Mutating a nanobody against a flavin reductase

The target was a flavin reductase from Alphaproteobacteria: MARQIDDARSFWGALGVRATGVAIITAKGESGPSGFLALSATHLAASPPTMTVSVSLTTSAYADIVSFGHFAINYLSKDALDVYERFTARDAPKGAERFTGLDYAAGETGAPVFAKTTGVLECKVEEIIERHGTALVLGTIVWAHDNEGAEPLIHFRGKLKD

The starting nanobody, numbered sequentially along its chain, was: QVQLVESGGGLVQPGGSLRLSCAASGISFSRYLMGWYRQAPGKQRELVARSGRIITISYADSVKGRFTISRDNDKSTVYLQMNSLKPEDTAVYYCNILIYSSSTDDAKESWGQGTQVTVSS

Modelled complex:
């Protein structure tokens, strides 16, 4: 049965029909590593090789993406539950402390790159479009990391798919 | 407390130019974004332009090519150069700041008192 979407709860419920690779978007901040969980990281075009990510204007990592001028898309692997929980738990540390004890290193751009990924795309910010209190960030892929053999962490119907 | 002081508004003929400025004081954080919004009588407040530290983030479609946002980071000041002004640009223009703290995930938003821009013959 079709239904109308008229609030945030019904929006997220309806969006649950899609299976999505879980990503952490990272940037180098002035106070250390910075990042947020994204289900919106997807391609725009192949030529030039361009990705999009949506982020709330009030998310602190957004300011770091703007000032750093780059971001990395870390597509989490199945064994990355420690990373996933650090970015979703209500009582998790904030800011750079969120990264403490997680396995990451600086990538080619300087962006934090997590080890527990199927791969990482390091992007240079090209354009930002603001709508509805949200930034749509366009970034050109400048470096790609492939962890061949890793299995993806997948989000479906409001939870992680086993 | 963060304070925003706008200046540069006024009355101008169609086709004219104005330059708005907004100086921020009381900032104890190094990470912030500044921008301009406007509100015409009977209308909702709308984004005009936003600037990051290094890059211009966005412009409203209705002002692209006519307005230019710029930022002097040493003075914590943002400017809006408004060229080719039209009567529909008549509004109160508000300075906006988003301040990001290392201890929270959410920015704090603050607004100036506004400066009137009137475009009429």
């Amino acid at each position: 049965m079709a239904r109308q979407i008229d609030d945030a709860r019904s929006f997220w419920g309806a969006l649950g029909v899609r299976a999505t690779g879980v990503a952490i978007i990272t940037a180098k901040g002035e106070s250390g590593p910075s990042g947020f969980l994204a289900l919106s990281a997807t391609h725009l075009a192949a030529s030039p090789p361009t990705m999009t990510v949506s982020v709330s204007l009030t998310t602190s990592a957004y300011a770091d993406i703007v000032s750093f001028g780059h971001f990395a898309i870390n597509y989490l692997s199945k064994d990355a539950l420690d990373v996933y929980e650090r970015f979703t738990a209500r009582d998790a540390p904030k800011g750079a402390e969120r990264f403490t004890g997680l396995d990451y290193a600086a990538g080619e751009t300087g962006a934090p790159v997590f080890a527990k990924t199927t791969g990482v795309l390091e992007c240079k910010v090209e354009e930002i479009i603001e709508r509805h209190g949200t930034a749509l960030v366009l970034g050109t892929i400048v470096w790609a990391h492939d962890n061949e053999g890793a299995e993806p962490l997948i989000h479906f119907r409001g939870k992680l798919k086993d | 407390q963060v304070q925003l002081v706008e200046s540069g508004g006024g009355l101008v003929q169609p086709g004219g130019s104005l330059r708005l400025s907004c100086a921020a004081s009381g900032i104890s954080f190094s990470r912030y974004l500044m921008g301009w919004y406007r509100q015409a009588p009977g209308k909702q407040r709308e984004l005009v332009a936003r600037s990051g530290r290094i890059i211009t983030i966005s412009y409203a479609d209705s002002v692209k090519g006519r307005f230019t946002i710029s930022r002097d980071n040493d003075k914590s000041t943002v400017y809006l150069q408004m060229n080719s002004l039209k009567p529909e640009d008549t509004a109160v223009y508000y300075c906006n700041i988003l301040i990001y703290s290392s201890s929270t995930d959410d920015a704090k938003e603050s607004w100036g008192q506004g400066t009137q821009v009137t475009v009429s013959s």

All structures and outcomes described here were predicted by a model, and none was measured.

1. The first variant applied R50->Y/I57->L/Y100->F/S103->T to the starting design, which was the initial template. In CDR2, R50 had formed a salt bridge with target E130, and I57 had rested against target V66 and I128. In CDR3, Y100 had hydrogen-bonded to the backbone of target L57 and lain along target T58, T59, S60 and A63, while S103 had grazed target K94. Predicted affinity decreased sharply, so the template was kept. The model could not place the variant reliably, plausibly because tyrosine lacks arginine's charge and phenylalanine lacks tyrosine's hydroxyl.

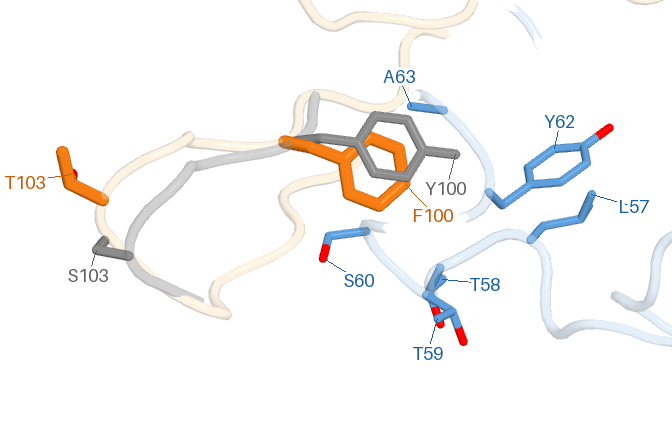
Y100->F/S103->T overlaid on the template's pose near target L57, T58 and S60, with old side chains gray, new ones orange and target residues blue. Here and below, any dashes link polar atoms that lie close in one sampled model; only those that persist from model to model count as bonds in the text.

2. R50->S/I54->T replaced the arginine paired with target E130 and an isoleucine that only brushed target S67. The calculation strongly disfavored this variant and gave no dependable binding mode. Serine is short and neutral, so the likely cost was the loss of both the salt bridge and the packing against the glutamate, which projects from a strand.

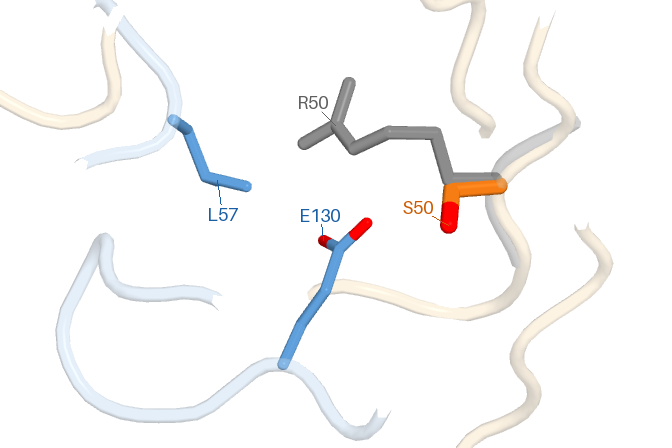
R50->S overlaid on the template's pose, with target L57 and E130.

3. G52->R/I57->L altered CDR2, where G52 had made marginal contact with target V66 and I57 had spanned target V66 and I128. Predicted affinity was lower than the template's, and the new contacts were uncertain. Arginine may have crowded a space that suited glycine, or leucine's different branching may have fitted the hydrophobic patch less well.

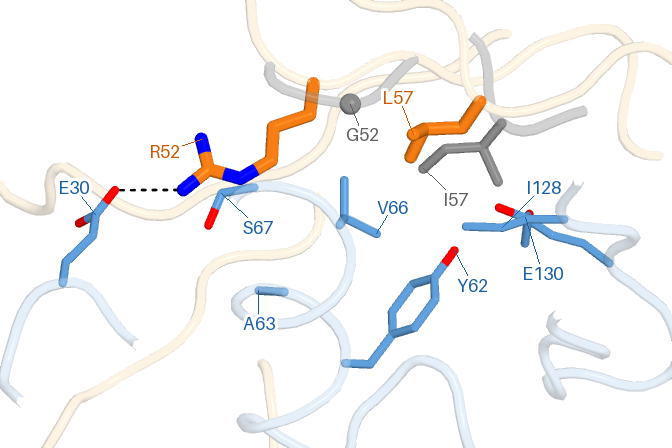
G52->R/I57->L with target Y62, V66 and I128.

4. S58->A/A107->V changed a CDR2 serine lying against target E130 and a CDR3 alanine that touched target T58 and shared a backbone hydrogen bond with it. Predicted affinity increased greatly, and this variant became the template. A58 and V107 packed against the same partners, although that hydrogen bond disappeared, and binder L98 now met target L57. Binder Y100 lost its packing on target T58 and T59, and binder D105 lost its backbone-to-backbone bond with target S60. CDR3 seems to have resettled with more useful hydrophobic contact, but neither mutation could be credited alone.

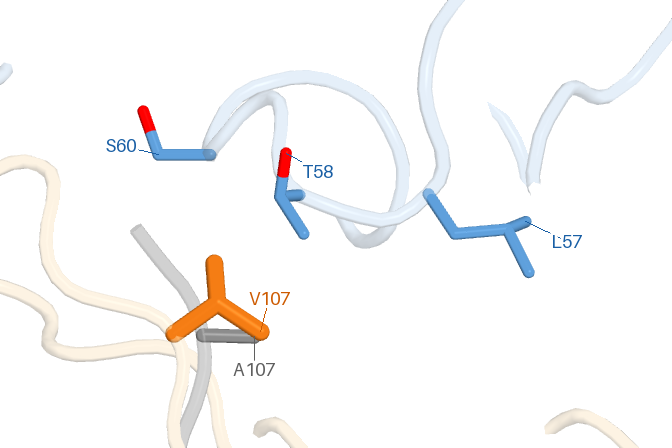
A107->V with target L57, T58 and S60.

5. Both mutations in Y100->R/T104->V lay in CDR3. Y100 had bonded to the backbone of target L57 and leaned on the helical target residues S60, Y62 and A63, whereas T104 had skimmed target S60 and K94. The variant ranked far worse, with no well-defined complex. A flexible, charged arginine was probably a poor substitute for a flat ring against this helix.

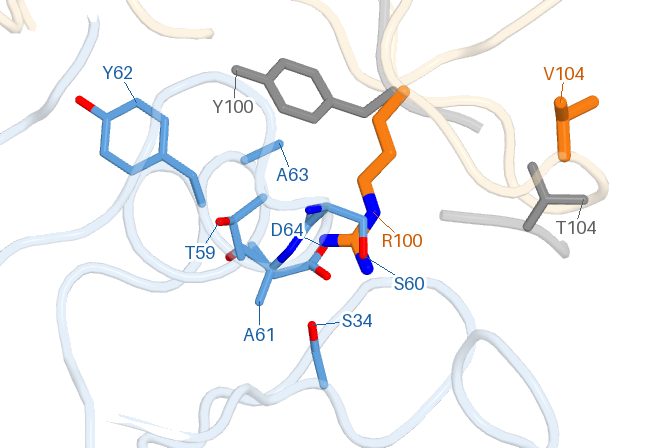
Y100->R/T104->V overlaid on the template's pose, with target S60, Y62 and A63.

6. R31->K/L33->V/S102->K/V107->L involved two loops. In CDR1, R31 had paired with target D64 and hydrogen-bonded to the backbone of target S60, and L33 had contacted target Y62. In CDR3, S102 had lightly touched target S31, and V107 had sat against target T58. The set was computed to be highly unfavorable, and its interface was unresolved. Lysine keeps the charge but lacks arginine's spread of hydrogen-bond donors, so it may not have reached both partners. The resized hydrophobic side chains could also have contributed.

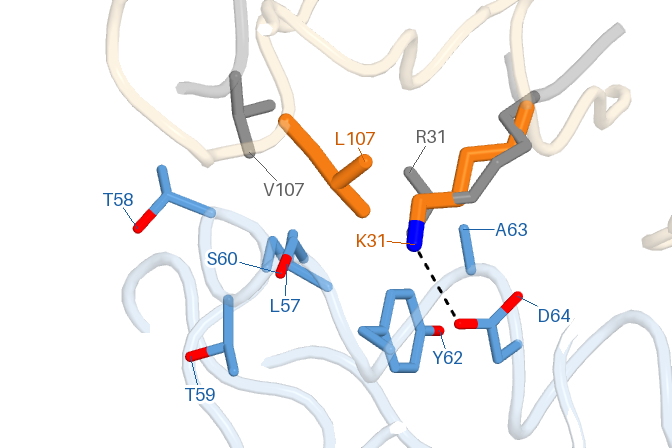
R31->K/V107->L with target T58, S60 and D64.

7. L33->M/Y100->M put methionine in place of the leucine beside target Y62 and the tyrosine bonded to the backbone of target L57. Predicted affinity was much lower, and no trustworthy contacts emerged. Methionine is hydrophobic but flexible, with neither ring nor hydroxyl, which suggested that nonpolar character alone was insufficient at one or both sites.

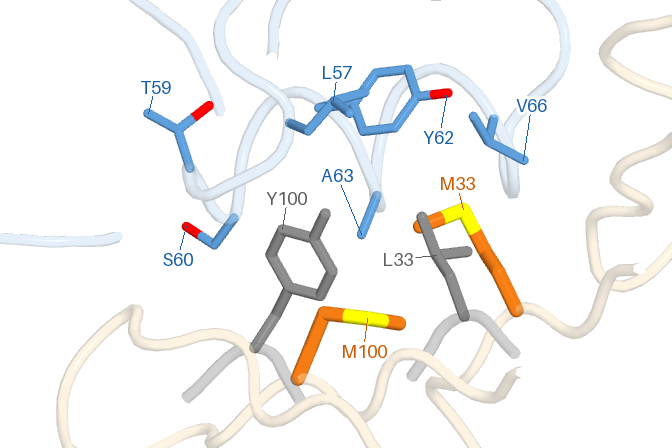
L33->M/Y100->M with target L57, Y62 and A63.

8. Next came R53->D/I57->F/L98->I/D105->T. R53 had scarcely reached target E30, I57 had covered target V66 and I128, and L98 had met target L57. D105 had hydrogen-bonded to target S60 and formed salt bridges with target K94 and R98. A large decrease in predicted affinity followed, leaving the binder's position in doubt. Threonine could not supply a negative charge for the two basic residues, and reshaping two hydrophobic contacts may have added to the cost.

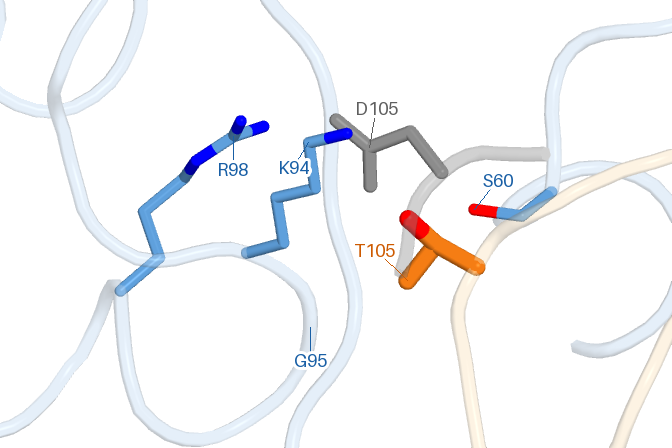
D105->T with target S60, K94 and R98.

9. S30->V/I57->D exchanged a CDR1 serine hydrogen-bonded to target E30 and the isoleucine on target V66 and I128. It ranked far below the template, without a convincing docked structure. Holding aspartate against nonpolar side chains means stripping water from a charge, a likely penalty here, and valine could not reproduce the serine's hydrogen bond.

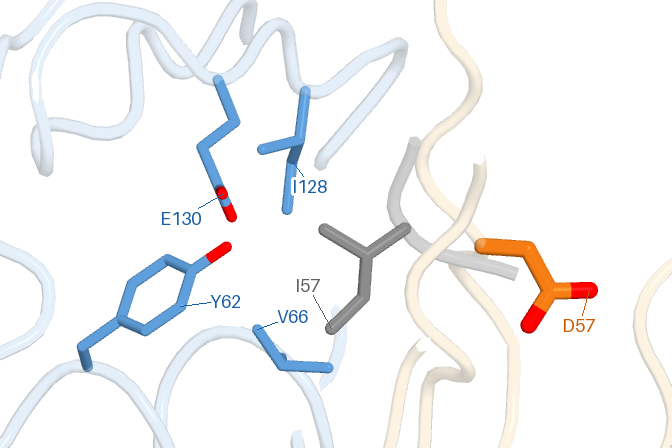
I57->D with target V66, I128 and E130.

10. R31->S/L33->V/R50->N/L98->I reached all three CDRs. R31 and R50 had formed salt bridges with target D64 and E130, while L33 and L98 had packed against target Y62 and L57. This combination was heavily disfavored by the calculation, and no clear orientation was found. Removing the positive partners of two target carboxylates was a plausible cause, though the leucine replacements could not be judged separately.

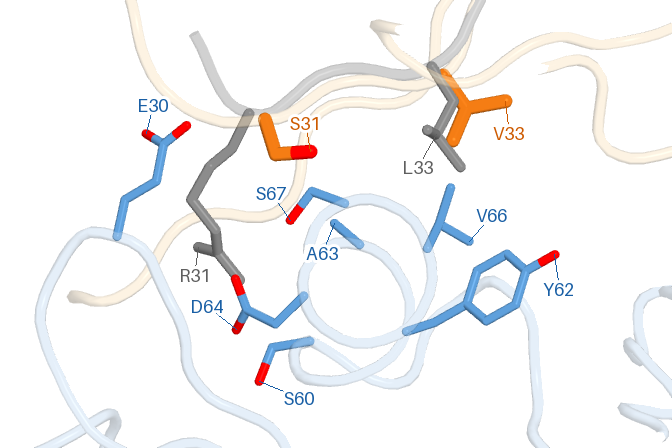
R31->S/L33->V overlaid on the template's pose, with target S60, Y62 and D64.

11. In R31->K/L98->E, the outgoing arginine had linked target S60 and D64, and the outgoing leucine had rested on target L57. Predicted affinity decreased steeply. The new contacts could not be assigned, but glutamate would be a poor neighbor for a leucine, and lysine may again have fallen short of arginine's hydrogen bonding.

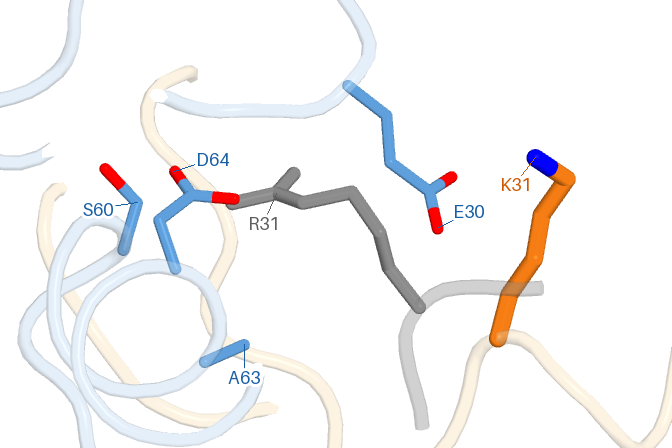
R31->K overlaid on the template's pose, with target S60 and D64.

12. A58->I/Y100->E/T104->L/D105->Y combined one CDR2 mutation with three in CDR3. A58 had abutted target E130, Y100 had engaged target L57 and the adjoining helix, T104 had grazed target S60 and K94, and D105 had paired with target K94 and R98. The result was computed to be very unfavorable, with no reliable geometry. Losing the ring at 100 and the charge at 105 probably undermined CDR3, and isoleucine may have been too bulky at 58.

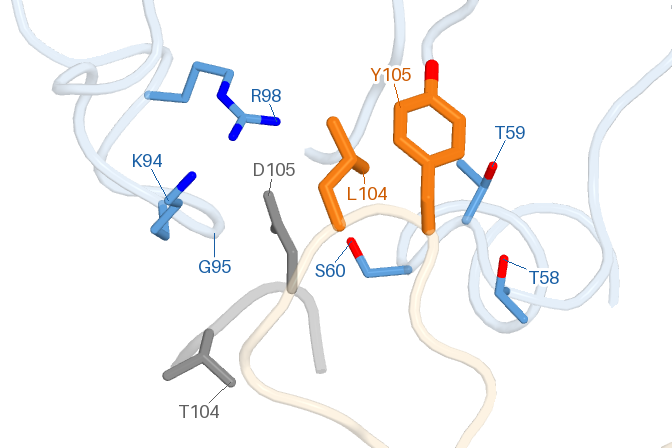
T104->L/D105->Y overlaid on the template's pose, with target S60, K94 and R98.

13. I55->K/S103->R introduced two positive charges, replacing a CDR2 isoleucine packed against target V66 and a CDR3 serine just within reach of target K94. Predicted affinity was higher, and the variant became the new template. K55 made no persistent target contact, R103 still only brushed target K94, and binder D105 lost its salt bridge to that lysine. These contacts did not explain the gain, though they suggested that both lost interactions were dispensable.

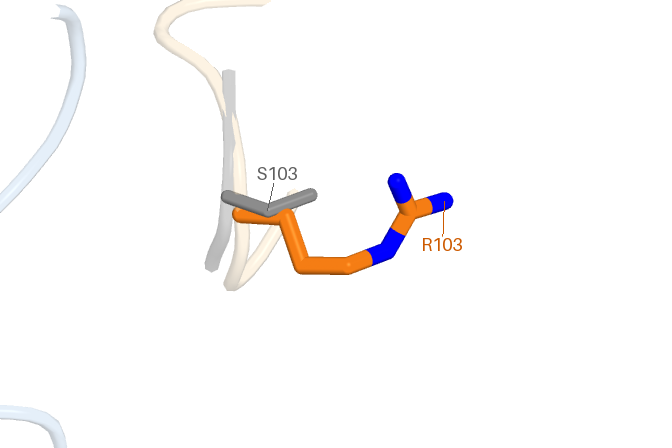
S103->R, with no target residue near enough to be drawn.

14. S30->T/Y100->H changed the serine bonded to target E30 and the tyrosine that bonded to the backbone of target L57 and lay on target S60 and A63. The variant ranked much worse, and the model settled on no credible arrangement. Threonine retains a hydroxyl, so histidine was the likelier cause: although aromatic, it may be too short to make tyrosine's hydrogen bond.

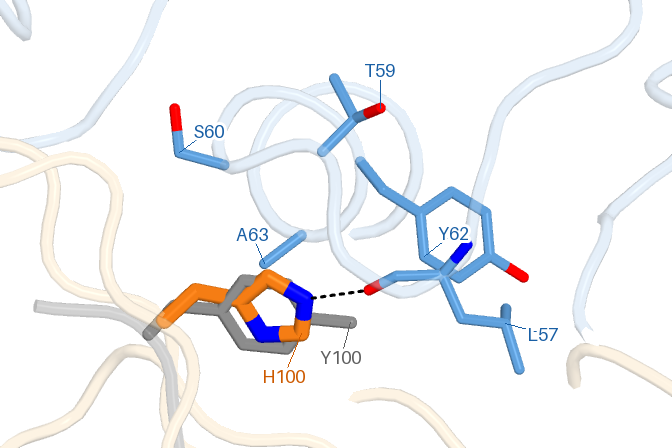
Y100->H with target L57, S60 and A63.

15. F29->S/I54->K/T56->V/S102->L was spread across the three CDRs. F29, I54 and T56 had no lasting contact with the target, and S102 had only skimmed target S31. The calculation favored this variant, which took over as the template. The first three positions remained out of steady contact, L102 touched target S31 just as lightly, and binder S30 lost its hydrogen bond to target E30. Nothing in the contacts accounted for the improvement. That this bond could be spared did, however, point toward positions 57 and 100 as the main problems in variants 9 and 14.

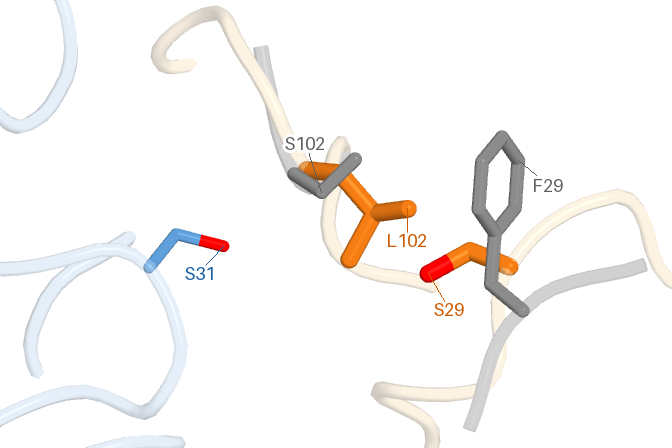
F29->S/S102->L with target S31.

16. L33->G/I57->Y removed the side chain that met target Y62 and enlarged the one lying across target V66 and I128. Predicted affinity was far lower, and the complex was poorly defined. Glycine probably left a gap beside the target's aromatic ring, while tyrosine may have overfilled a site suited to isoleucine.

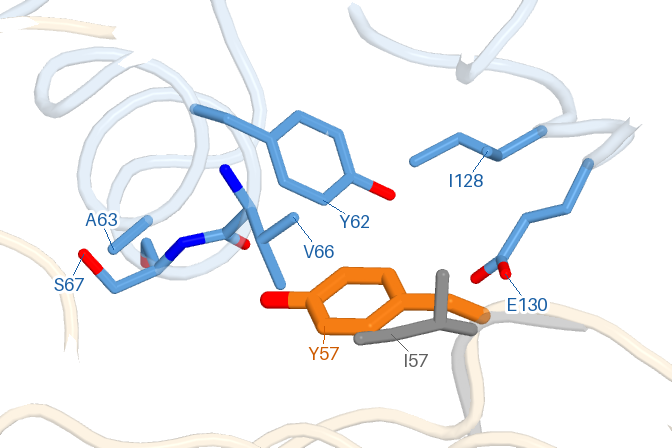
I57->Y overlaid on the template's pose, with target Y62, V66 and I128.

17. L33->F/D105->L replaced the same leucine next to target Y62, together with the aspartate that lay against target K94 and paired with target R98. It was strongly disfavored by the calculation, which yielded no firm placement. Leucine could not keep the salt bridge, and phenylalanine may have been too large for position 33.

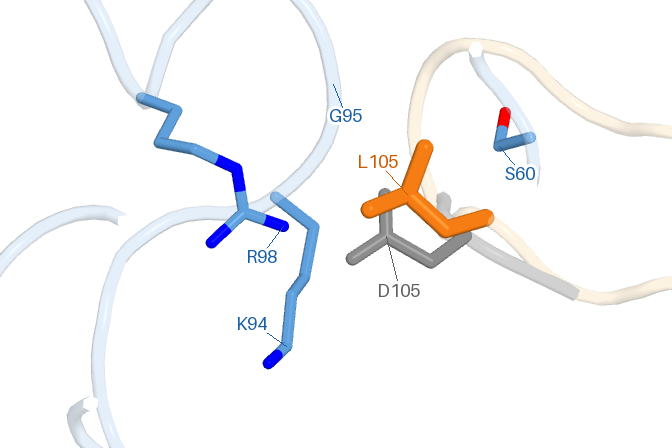
D105->L overlaid on the template's pose, with target K94 and R98.

18. L98->Y/T104->V altered the CDR3 leucine resting on target L57 and the threonine in glancing contact with target S60 and K94. Predicted affinity decreased greatly, and no new contacts could be established. Tyrosine may have been too bulky for the leucine-to-leucine fit, although T104->V, also present in variant 5, could have shared the blame.

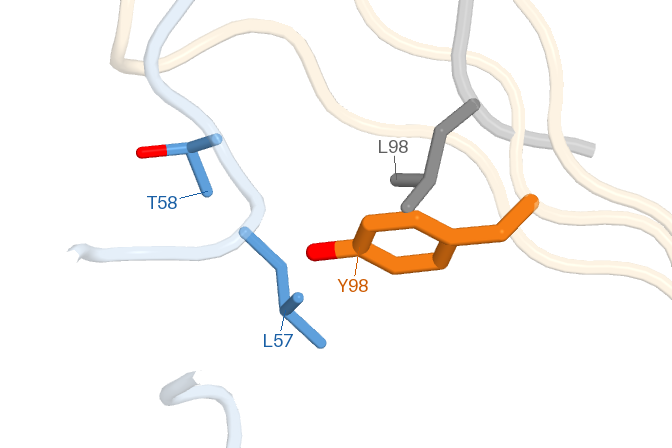
L98->Y with target L57 and T58.

The best design was variant 15, which carried S58->A/A107->V, I55->K/S103->R and F29->S/I54->K/T56->V/S102->L. Its predicted affinity was far higher than that of the starting nanobody, and its interface was modelled with confidence.

Its sequence was: QVQLVESGGGLVQPGGSLRLSCAASGISSSRYLMGWYRQAPGKQRELVARSGRKKVIAYADSVKGRFTISRDNDKSTVYLQMNSLKPEDTAVYYCNILIYSLRTDDVKESWGQGTQVTVSS

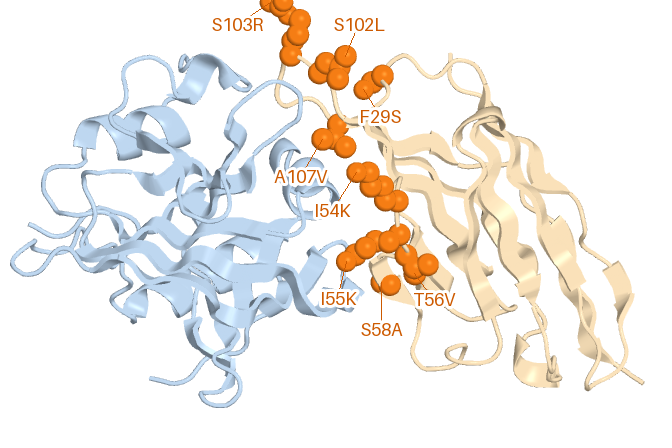
The whole final complex, with the target pale blue, the binder pale orange and side chains that differ from the start as orange spheres.

The predictions favored a binder that matched this target's charges: R31 against target D64 and the backbone of target S60, R50 against target E130, and D105 against target R98. Two framework residues that were never mutated added to this, with binder D61 pairing with target R131 and binder L47 lying against target E130. The favored packing came from aliphatic side chains, namely L33 on target Y62, I57 on target V66 and I128, and L98 on target L57, along with the smaller A58 and V107 on target E130 and T58. At binder position 100 the preference was for tyrosine, which could both cover the helix and hydrogen-bond to the backbone of target L57.

Because every variant combined mutations, these individual preferences remain inferences. The predictions argued against neutralizing binder positions 31, 50 or 105, placing an acid at 57 or 98, or reshaping the side chains at 33, 57, 98 or 100, where even conservative replacements appeared only in disfavored variants. They favored keeping that core intact, with compact nonpolar residues at 58 and 107, and left room for larger chemical changes at peripheral positions such as 29, 54, 55, 102 and 103.